# Side-chain replacements in a nanobody against a gammaproteobacterial transcriptional regulatory protein

The starting design was a 115-residue nanobody modelled against a transcriptional regulatory protein from Gammaproteobacteria, where it lay along an exposed strand and the helices on either side. Every structure and binding effect described here was computed, and none was measured.

Target sequence: MSNKIRTLVVEDKLELAQMVGAYIEKNACYELVGIASNLADARFMHNTLRPELIILDNYLPDGSGIDWLRRLRSEQSQNVDVIMMTAAADAQTVTSGIRLGAFDYLIKPLALTSFNDVLHRFRDYHRTISSKTKFKQSEINRVYGVRRDPKVIDELPKNIDPITLQRVMGEFENNQPQTSDSVGKQIGVSKTTARRYLEYAVTMGFLEANINHGSIGRPTRQYTRNMKEYNEPQAQR

Starting nanobody: QVQLVESGGGLVQAGGSLRLSCAASGFTDSILRMAWYRQAPGKEREWVAAIRLSDGETKYADSVKGRFTISRDNAKNTVYLQMNSLKPEDTAVYYCYVVSESSYWGQGTQVTVSA

Here is the predicted structure of the unmutated complex.
């Protein structure tokens, strides 16, 4: 009956939390049981809602997600799986997530294909570990391969630097419209360079581009976060 | 800005009925899920019933199946819990629960079922 993976989202950026929640709610394999915007609420909801999966940001108003993950692993409640979803990309934080047994670690800004891939791999992992009381070596090998197969994440084009793309996408965390000129000034690149990254993000579905017909002058191209991508049902591969 | 206003609780004899309602206001994003939870004295808060807004699917805890009905006013963000054939074991504070961009809990309304 309840074959869906019961999932709690922990994210303090409300617009991102809504987008992630809507993706999960529309996925036939998942059930969204709650969204917490801080660790106090996350701890309460973990105990009350009993999720099987937590999608966890590290930077929260009342502490770090990694510290909470450490506590979860030290306590008797050892069943919950965790996927980190965070801007934190430093080696110490990433390594802590690995050593504390997070299923995967998603670095913001979220690529749709990366998020869909992680959910697909987690579903396979979850079904395998939930269906068995004993494992053969080949099954163990497959479970560990599902967790660590990076090949399904799309590669970036050669003219797109991942660090610069992350900085560009960071300018949309508050979901305010931007132009290539404003992004270029904010991150310290030329307008032409900023436009190249912004148009790539539009092509990948992370942003929308619109024409602003302001008061005077040429219409300008504005970019906003693509809310529709986060809310669309996920396709199976 | 978000407000959940619960009503309909009270004292009732075993076998009686109550109808709880929860009016949700102040939401700017789509509501994804609405539910009722309850907490009896000395016990953990437990799930009672839920409705998923994408397809209207309802689910019930085994302890209330056949006696309780969750419903929603499609024109308003209001969820109802019709509670029939009440038992003393149903005595608890009942909480409205709404998931949108975050999870929101109501203040709770007391339901007391006397033997």
């Amino acid at each position: 009956m309840s074959n869906k993976i019961r999932t709690l989202v922990v994210e303090d950026k409300l617009e991102l939390a809504q987008m992630v929640g809507a993706y999960i709610e529309k996925n036939a394999c998942y059930e969204l049981v709650g969204i917490a915007s801080n660790l106090a609420d996350a701890r309460f909801m973990h105990n009350t809602l009993r999720p099987e999966l937590i999608i966890l940001d590290n930077y929260l108003p009342d502490g770090s997600g990694i510290d909470w993950l450490r506590r979860l692993r030290s306590e008797q409640s050892q069943n919950v799986d965790v996927i980190m979803m965070t801007a934190a990309a430093d080696a110490q934080t990433v390594t802590s997530g690995i050593r504390l047994g997070a299923f995967d670690y998603l670095i913001k800004p979220l690529a749709l294909t990366s998020f869909n891939d992680v959910l697909h791999r987690f579903r396979d992992y979850h079904r395998t570990i939930s269906s068995k009381t004993k494992f053969k070596q080949s099954e163990i090998n497959r479970v560990y391969g599902v967790r660590r197969d990076p090949k399904v994440i799309d590669e970036l084009p050669k003219n797109i630097d991942p660090i610069t793309l992350q900085r560009v996408m960071g300018e949309f965390e508050n979901n305010q419209p931007q132009t290539s000129d404003s992004v270029g000034k904010q991150i310290g690149v030329s307008k032409t360079t900023a436009r190249r990254y912004l148009e790539y993000a539009v092509t990948m579905g992370f942003l929308e581009a619109n024409i602003n017909h302001g008061s005077i002058g040429r219409p300008t191209r504005q970019y906003t976060r693509n809310m529709k991508e986060y809310n669309e049902p996920q396709a199976q591969r | 800005q978000v407000q959940l206003v619960e009503s309909g609780g009270g004292l009732v004899q075993a076998g009686g009925s109550l109808r709880l309602s929860c009016a949700a206001s102040g939401f700017t994003d789509s509501i994804l899920r609405m539910a009722w939870y309850r907490q009896a004295p000395g016990k953990e808060r437990e799930w009672v019933a839920a409705i998923r807004l994408s397809d209207g699917e309802t689910k019930y805890a085994d302890s209330v199946k056949g006696r309780f009905t969750i419903s929603r006013d499609n024109a308003k963000n209001t969820v109802y819990l019709q509670m029939n054939s009440l038992k003393p074991e149903d005595t608890a504070v009942y909480y409205c629960y709404v998931v949108s961009e975050s999870s929101y809990w109501g203040q709770g309304t007391q339901v007391t079922v006397s033997a």

Numbering is sequential along each chain, with no antibody scheme applied. CDR3 followed the target strand, with Tyr97, Ser102 and Ser103 hydrogen-bonding to the backbone at target Val33 and Ile35, and binder Val99 resting against it. CDR1 met the helix carrying target Gln18, while the framework covered target Phe44, Thr48 and Leu49. Binder Arg33 and Lys59 formed salt bridges with target Glu31, as did binder Arg52 with target Glu25.

## Ser103 to Gly

Against the starting design, Ser103 to Gly was computed to be strongly negative for binding. This CDR3 serine had made two hydrogen bonds to the backbone of target Ile35 and leaned on target Met45. With glycine, no reliable binding pose emerged. Losing the side chain and loosening the main chain probably undermined the strand pairing.

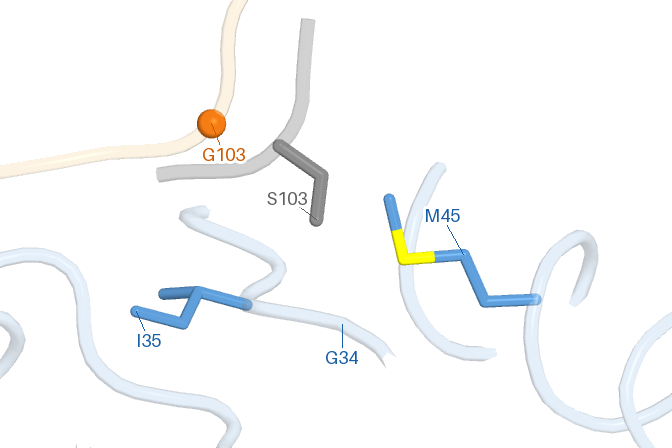
Ser103 to Gly near target Gly34, Ile35 and Met45, with the old side chain gray, the new residue orange and the target's residues blue. Here and below, any dashes link polar atoms that lie close in one sampled model; the discussion ignores those that don't recur across predictions.

## Val99 to Tyr

Predicted binding under Val99 to Tyr was severely impaired. The CDR3 valine had nestled against target Leu32, Gly34 and Ile35, whereas the variant could not be placed with confidence. So close to the target's backbone, there was probably no room for an aromatic ring.

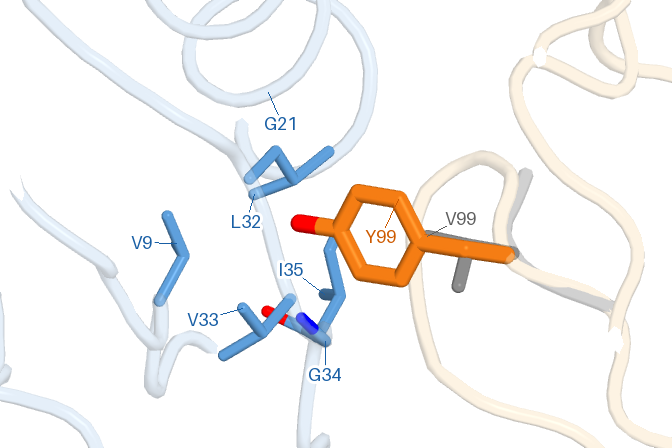
Val99 to Tyr, overlaid on the earlier pose, beside target Leu32, Gly34 and Ile35.

## Ser30 to Thr and Ser103 to Phe

After Ser30 to Thr and Ser103 to Phe, binding was expected to be much reduced. In CDR1, Ser30 had made a backbone hydrogen bond to target Gln18, while binder Ser103 had paired with the strand. The variant had no convincing pose. Crowding by phenylalanine is plausible, but neither replacement was tested alone.

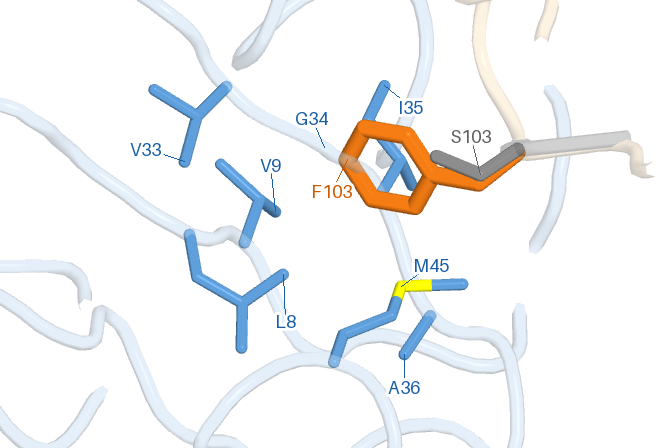
Ser103 to Phe, overlaid on the earlier pose, near target Gly34, Ile35 and Met45.

## Tyr97 to Asp and Ser103 to Gly

Tyr97 to Asp with Ser103 to Gly left the modelled hold far looser than in the starting design. Both original CDR3 residues had bonded to the target's backbone, at Val33 and Ile35 respectively, and the pose now became uncertain. Since the glycine had already been very damaging alone, the aspartate's share cannot be judged.

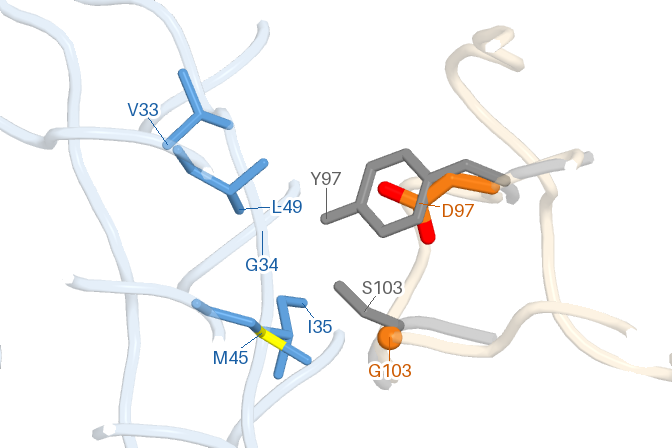
Tyr97 to Asp and Ser103 to Gly, overlaid on the earlier pose, near target Val33, Ile35 and Met45.

## Ser54 to Asn

With Ser54 to Asn, the predicted hold loosened sharply. This CDR2 serine had made no persistent contact with the target, yet the variant lacked a dependable pose. The contacts do not explain the loss.

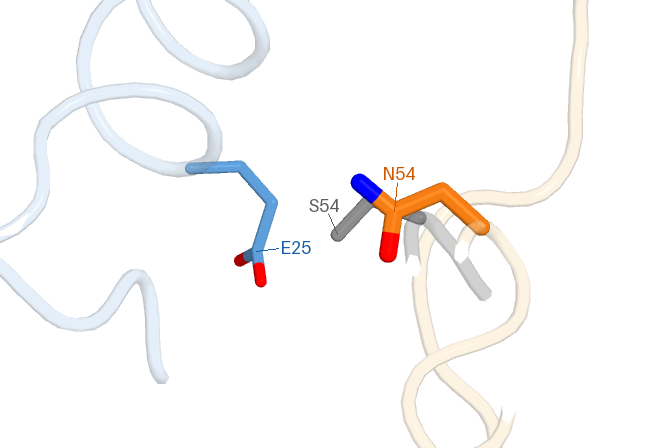
Ser54 to Asn, overlaid on the earlier pose, near target Glu25.

## Lys59 to Ser

Introducing Lys59 to Ser increased predicted affinity, and the variant became the best design so far. The CDR2 lysine had formed a salt bridge with target Glu31, while the serine made no lasting contact. Because binder Arg33 already engaged that glutamate, a second positive charge may have been redundant, although the contacts alone do not account for a gain.

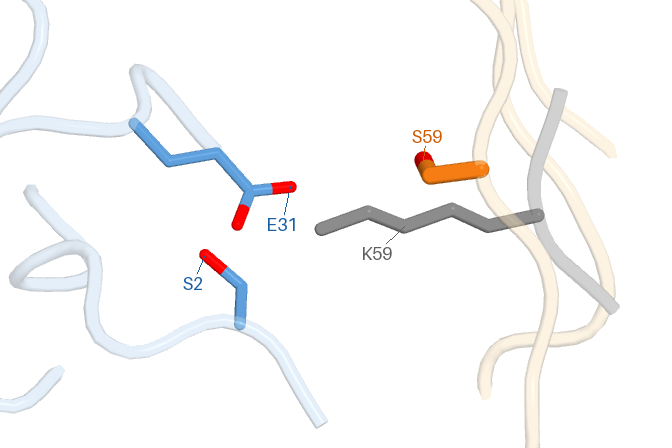
Lys59 to Ser, with target Ser2 and Glu31.

## Arg33 to Tyr

Compared with the Ser59 design, Arg33 to Tyr was computed to be highly unfavorable. In that design the CDR1 arginine had bridged target Glu25 and Glu31 and bonded to the backbone of target Leu32. Tyrosine gave no trustworthy pose, suggesting that a neutral ring suited this acidic patch poorly.

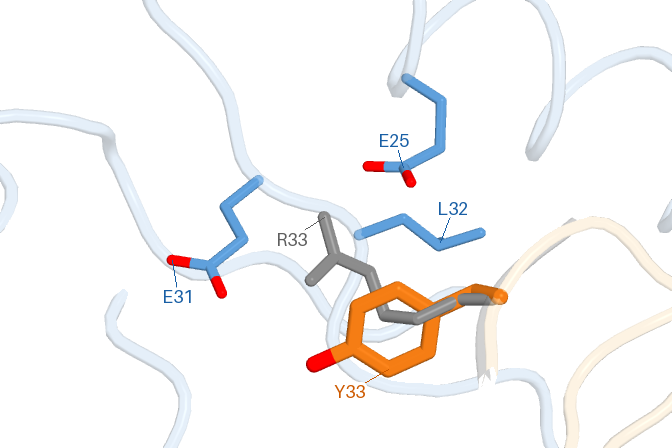
Arg33 to Tyr, overlaid on the earlier pose, near target Glu25, Glu31 and Leu32.

## Glu101 to Gly

Modelled binding under Glu101 to Gly was greatly improved, and the replacement was carried forward with Ser59. The CDR3 glutamate had lain against target Leu14, whereas glycine made a backbone hydrogen bond to target Gln18. Binder Leu32 gained contact with target Leu32, and binder Ser102 bonded to target Ser37. In exchange, binder Arg33 lost its bridge to target Glu25, and binder Val99 lost contact with target Leu32 and Gly34. Removing a charge beside a leucine, while freeing the backbone, may have let the loop settle more comfortably.

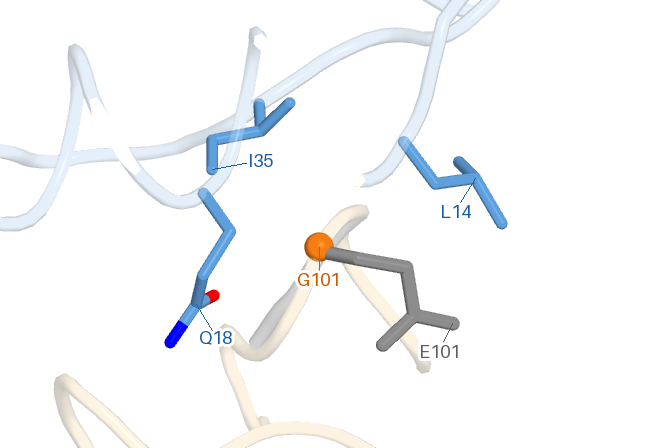
Glu101 to Gly, with target Leu14, Gln18 and Ile35.

## Val99 to Ile

Val99 to Ile left the predicted hold about as it was in the best design so far, and valine was retained. Valine had by then touched only target Ile35, while isoleucine reached the whole stretch from target Leu32 to Ile35. The salt bridge to target Glu25 also passed from binder Arg52 to Arg33. The site apparently tolerated one more carbon without rewarding it.

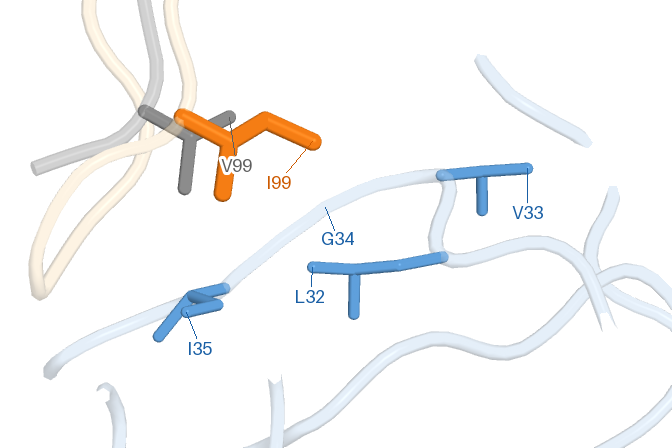
Val99 to Ile, with target Leu32, Val33, Gly34 and Ile35.

## Arg33 to Trp

With Arg33 to Trp, the computed hold became much looser. Arginine had rested against target Glu31 and paired with its charge, and the tryptophan variant could not be reliably positioned. As with tyrosine, lost charge, ring bulk or both were the likely cause.

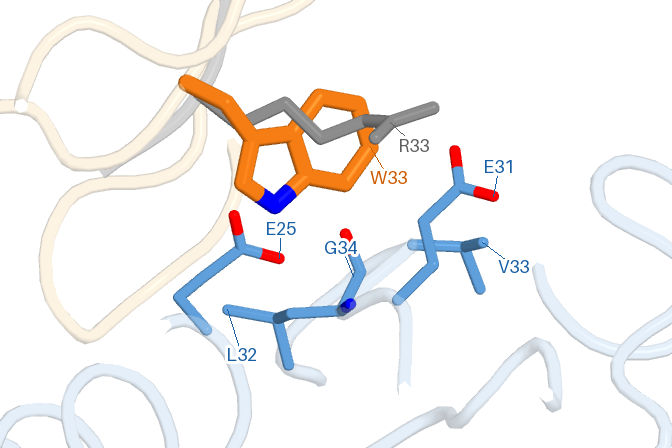
Arg33 to Trp, overlaid on the earlier pose, near target Glu25, Glu31 and Leu32.

## Asp29 to Phe and Arg33 to Lys

Introducing Asp29 to Phe and Arg33 to Lys into CDR1 increased predicted affinity, and both joined the best design so far. Aspartate had touched only target Gln18, whereas phenylalanine spread over target Leu14, Glu15 and Gln18. Lysine kept the salt bridge to target Glu31 and bonded to the backbone of target Leu32. The ring plausibly buried more helix surface while lysine preserved the charge, but neither can be credited separately.

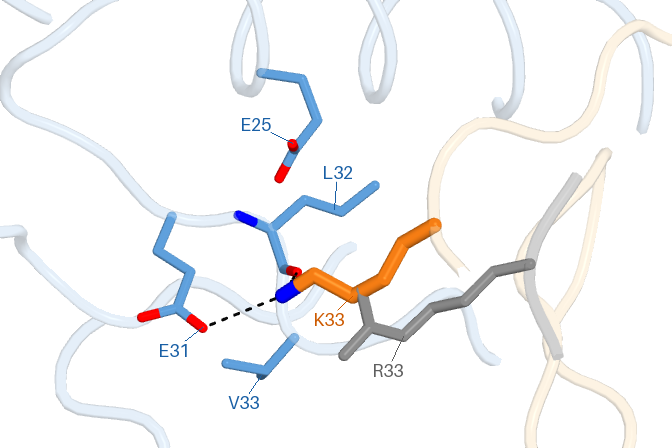
Arg33 to Lys, with target Glu25, Glu31, Leu32 and Val33.

## Val99 to Lys

Relative to the best design so far, Val99 to Lys was computed to be strongly detrimental. Valine had sat against target Ile35, and with lysine no credible pose remained. A long, charged side chain was probably hard to bury in this close, largely nonpolar space.

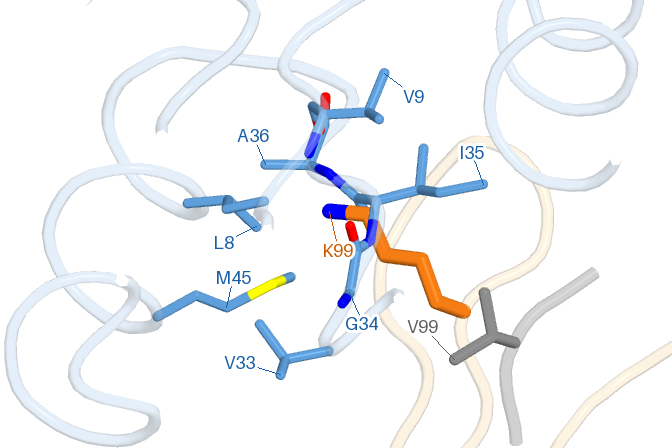
Val99 to Lys, overlaid on the earlier pose, near target Val33, Gly34 and Ile35.

## Ser30 to Pro

Predicted binding under Ser30 to Pro was essentially preserved, and serine stayed. Both residues made the backbone hydrogen bond from CDR1 to target Gln18, which suggests that the main chain mattered more here than the hydroxyl.

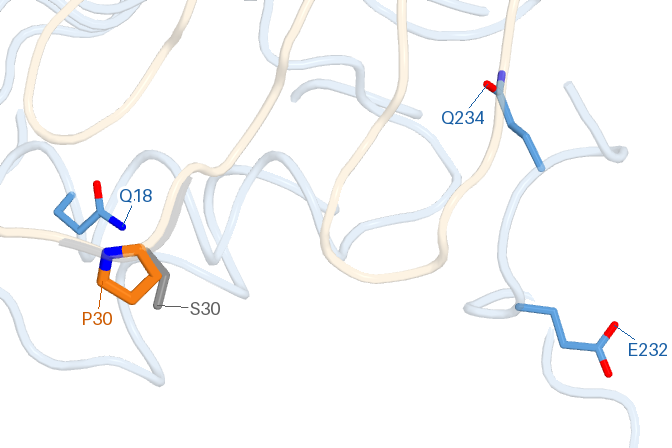
Ser30 to Pro, with target Gln18, Glu232 and Gln234.

## Tyr97 to Trp

After Tyr97 to Trp, binding was expected to be reduced, so tyrosine was kept. Tryptophan lay against target Val33 and Gly34 but lacked tyrosine's hydrogen bond to the Val33 backbone. Binder Ser102 also lost its bond to target Ile35, and binder Leu32 its contact with target Leu32. A new salt bridge from binder Lys33 to target Glu25 apparently did not make up for these losses.

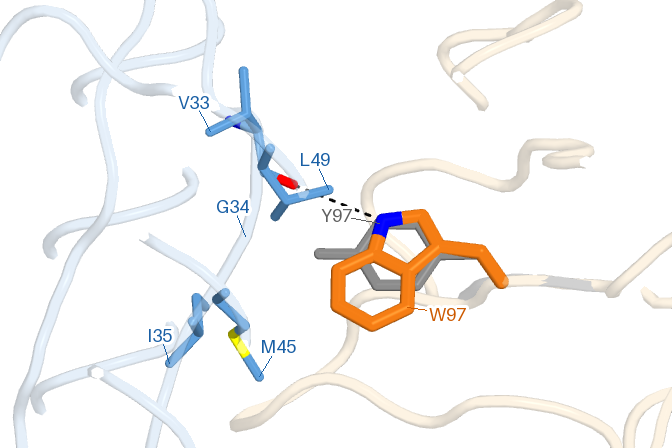
Tyr97 to Trp, with target Val33, Gly34 and Ile35.

## Ser102 to Ala

Ser102 to Ala left the modelled hold roughly unchanged and was not adopted. The CDR3 serine had bonded to target Ser37 and the backbone of target Ile35, while alanine only grazed those residues and target Leu14. These hydrogen bonds may have been worth little more than the bonds to water they displaced.

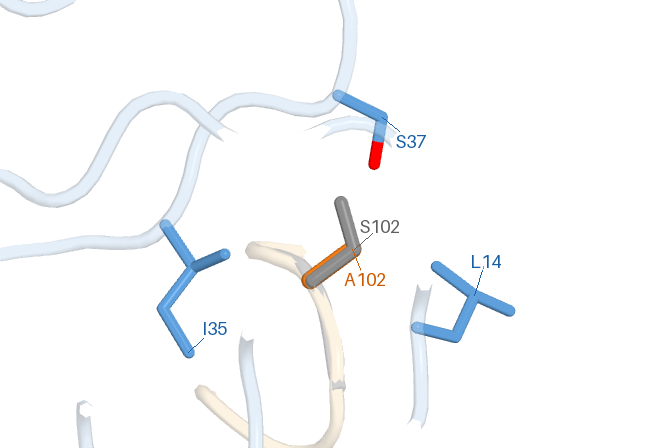
Ser102 to Ala, with target Leu14, Ile35 and Ser37.

## The final design and what the target favors

The best design overall carried Asp29 to Phe, Arg33 to Lys, Lys59 to Ser and Glu101 to Gly. It was predicted to bind far better than the starting design, through a confidently modelled interface.

Final nanobody: QVQLVESGGGLVQAGGSLRLSCAASGFTFSILKMAWYRQAPGKEREWVAAIRLSDGETSYADSVKGRFTISRDNAKNTVYLQMNSLKPEDTAVYYCYVVSGSSYWGQGTQVTVSA

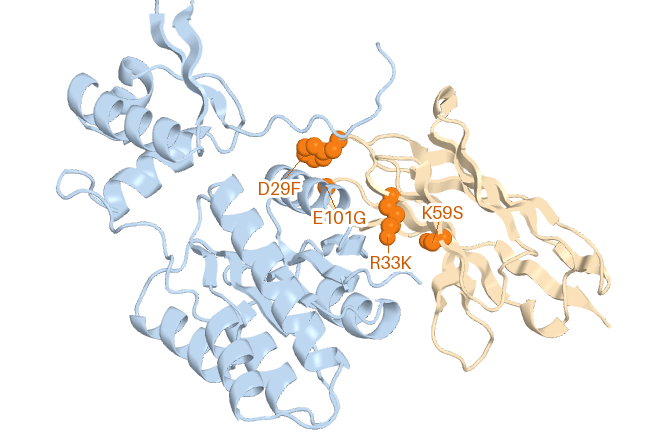
The whole final complex, with the target pale blue, the binder pale orange and the side chains that differ from the start as orange spheres.

The predictions favor a CDR3 that follows the target's backbone from Val33 to Ile35, with a hydrogen-bonding tyrosine at binder position 97, valine or isoleucine at 99, and serine at 103. Facing target Leu14 and Gln18, they prefer glycine to glutamate at binder position 101. In CDR1 they favor a flexible positive side chain at 33 for target Glu31, and phenylalanine at 29, which was tested only alongside Lys33. In CDR2 they prefer serine to lysine at 59, while proline at binder position 30 and alanine at 102 are tolerated.

On the binder, the predictions argue against aromatic rings at 33, tyrosine or lysine at 99, tryptophan at 97, glycine at 103 and, for reasons that remain unclear, asparagine at 54.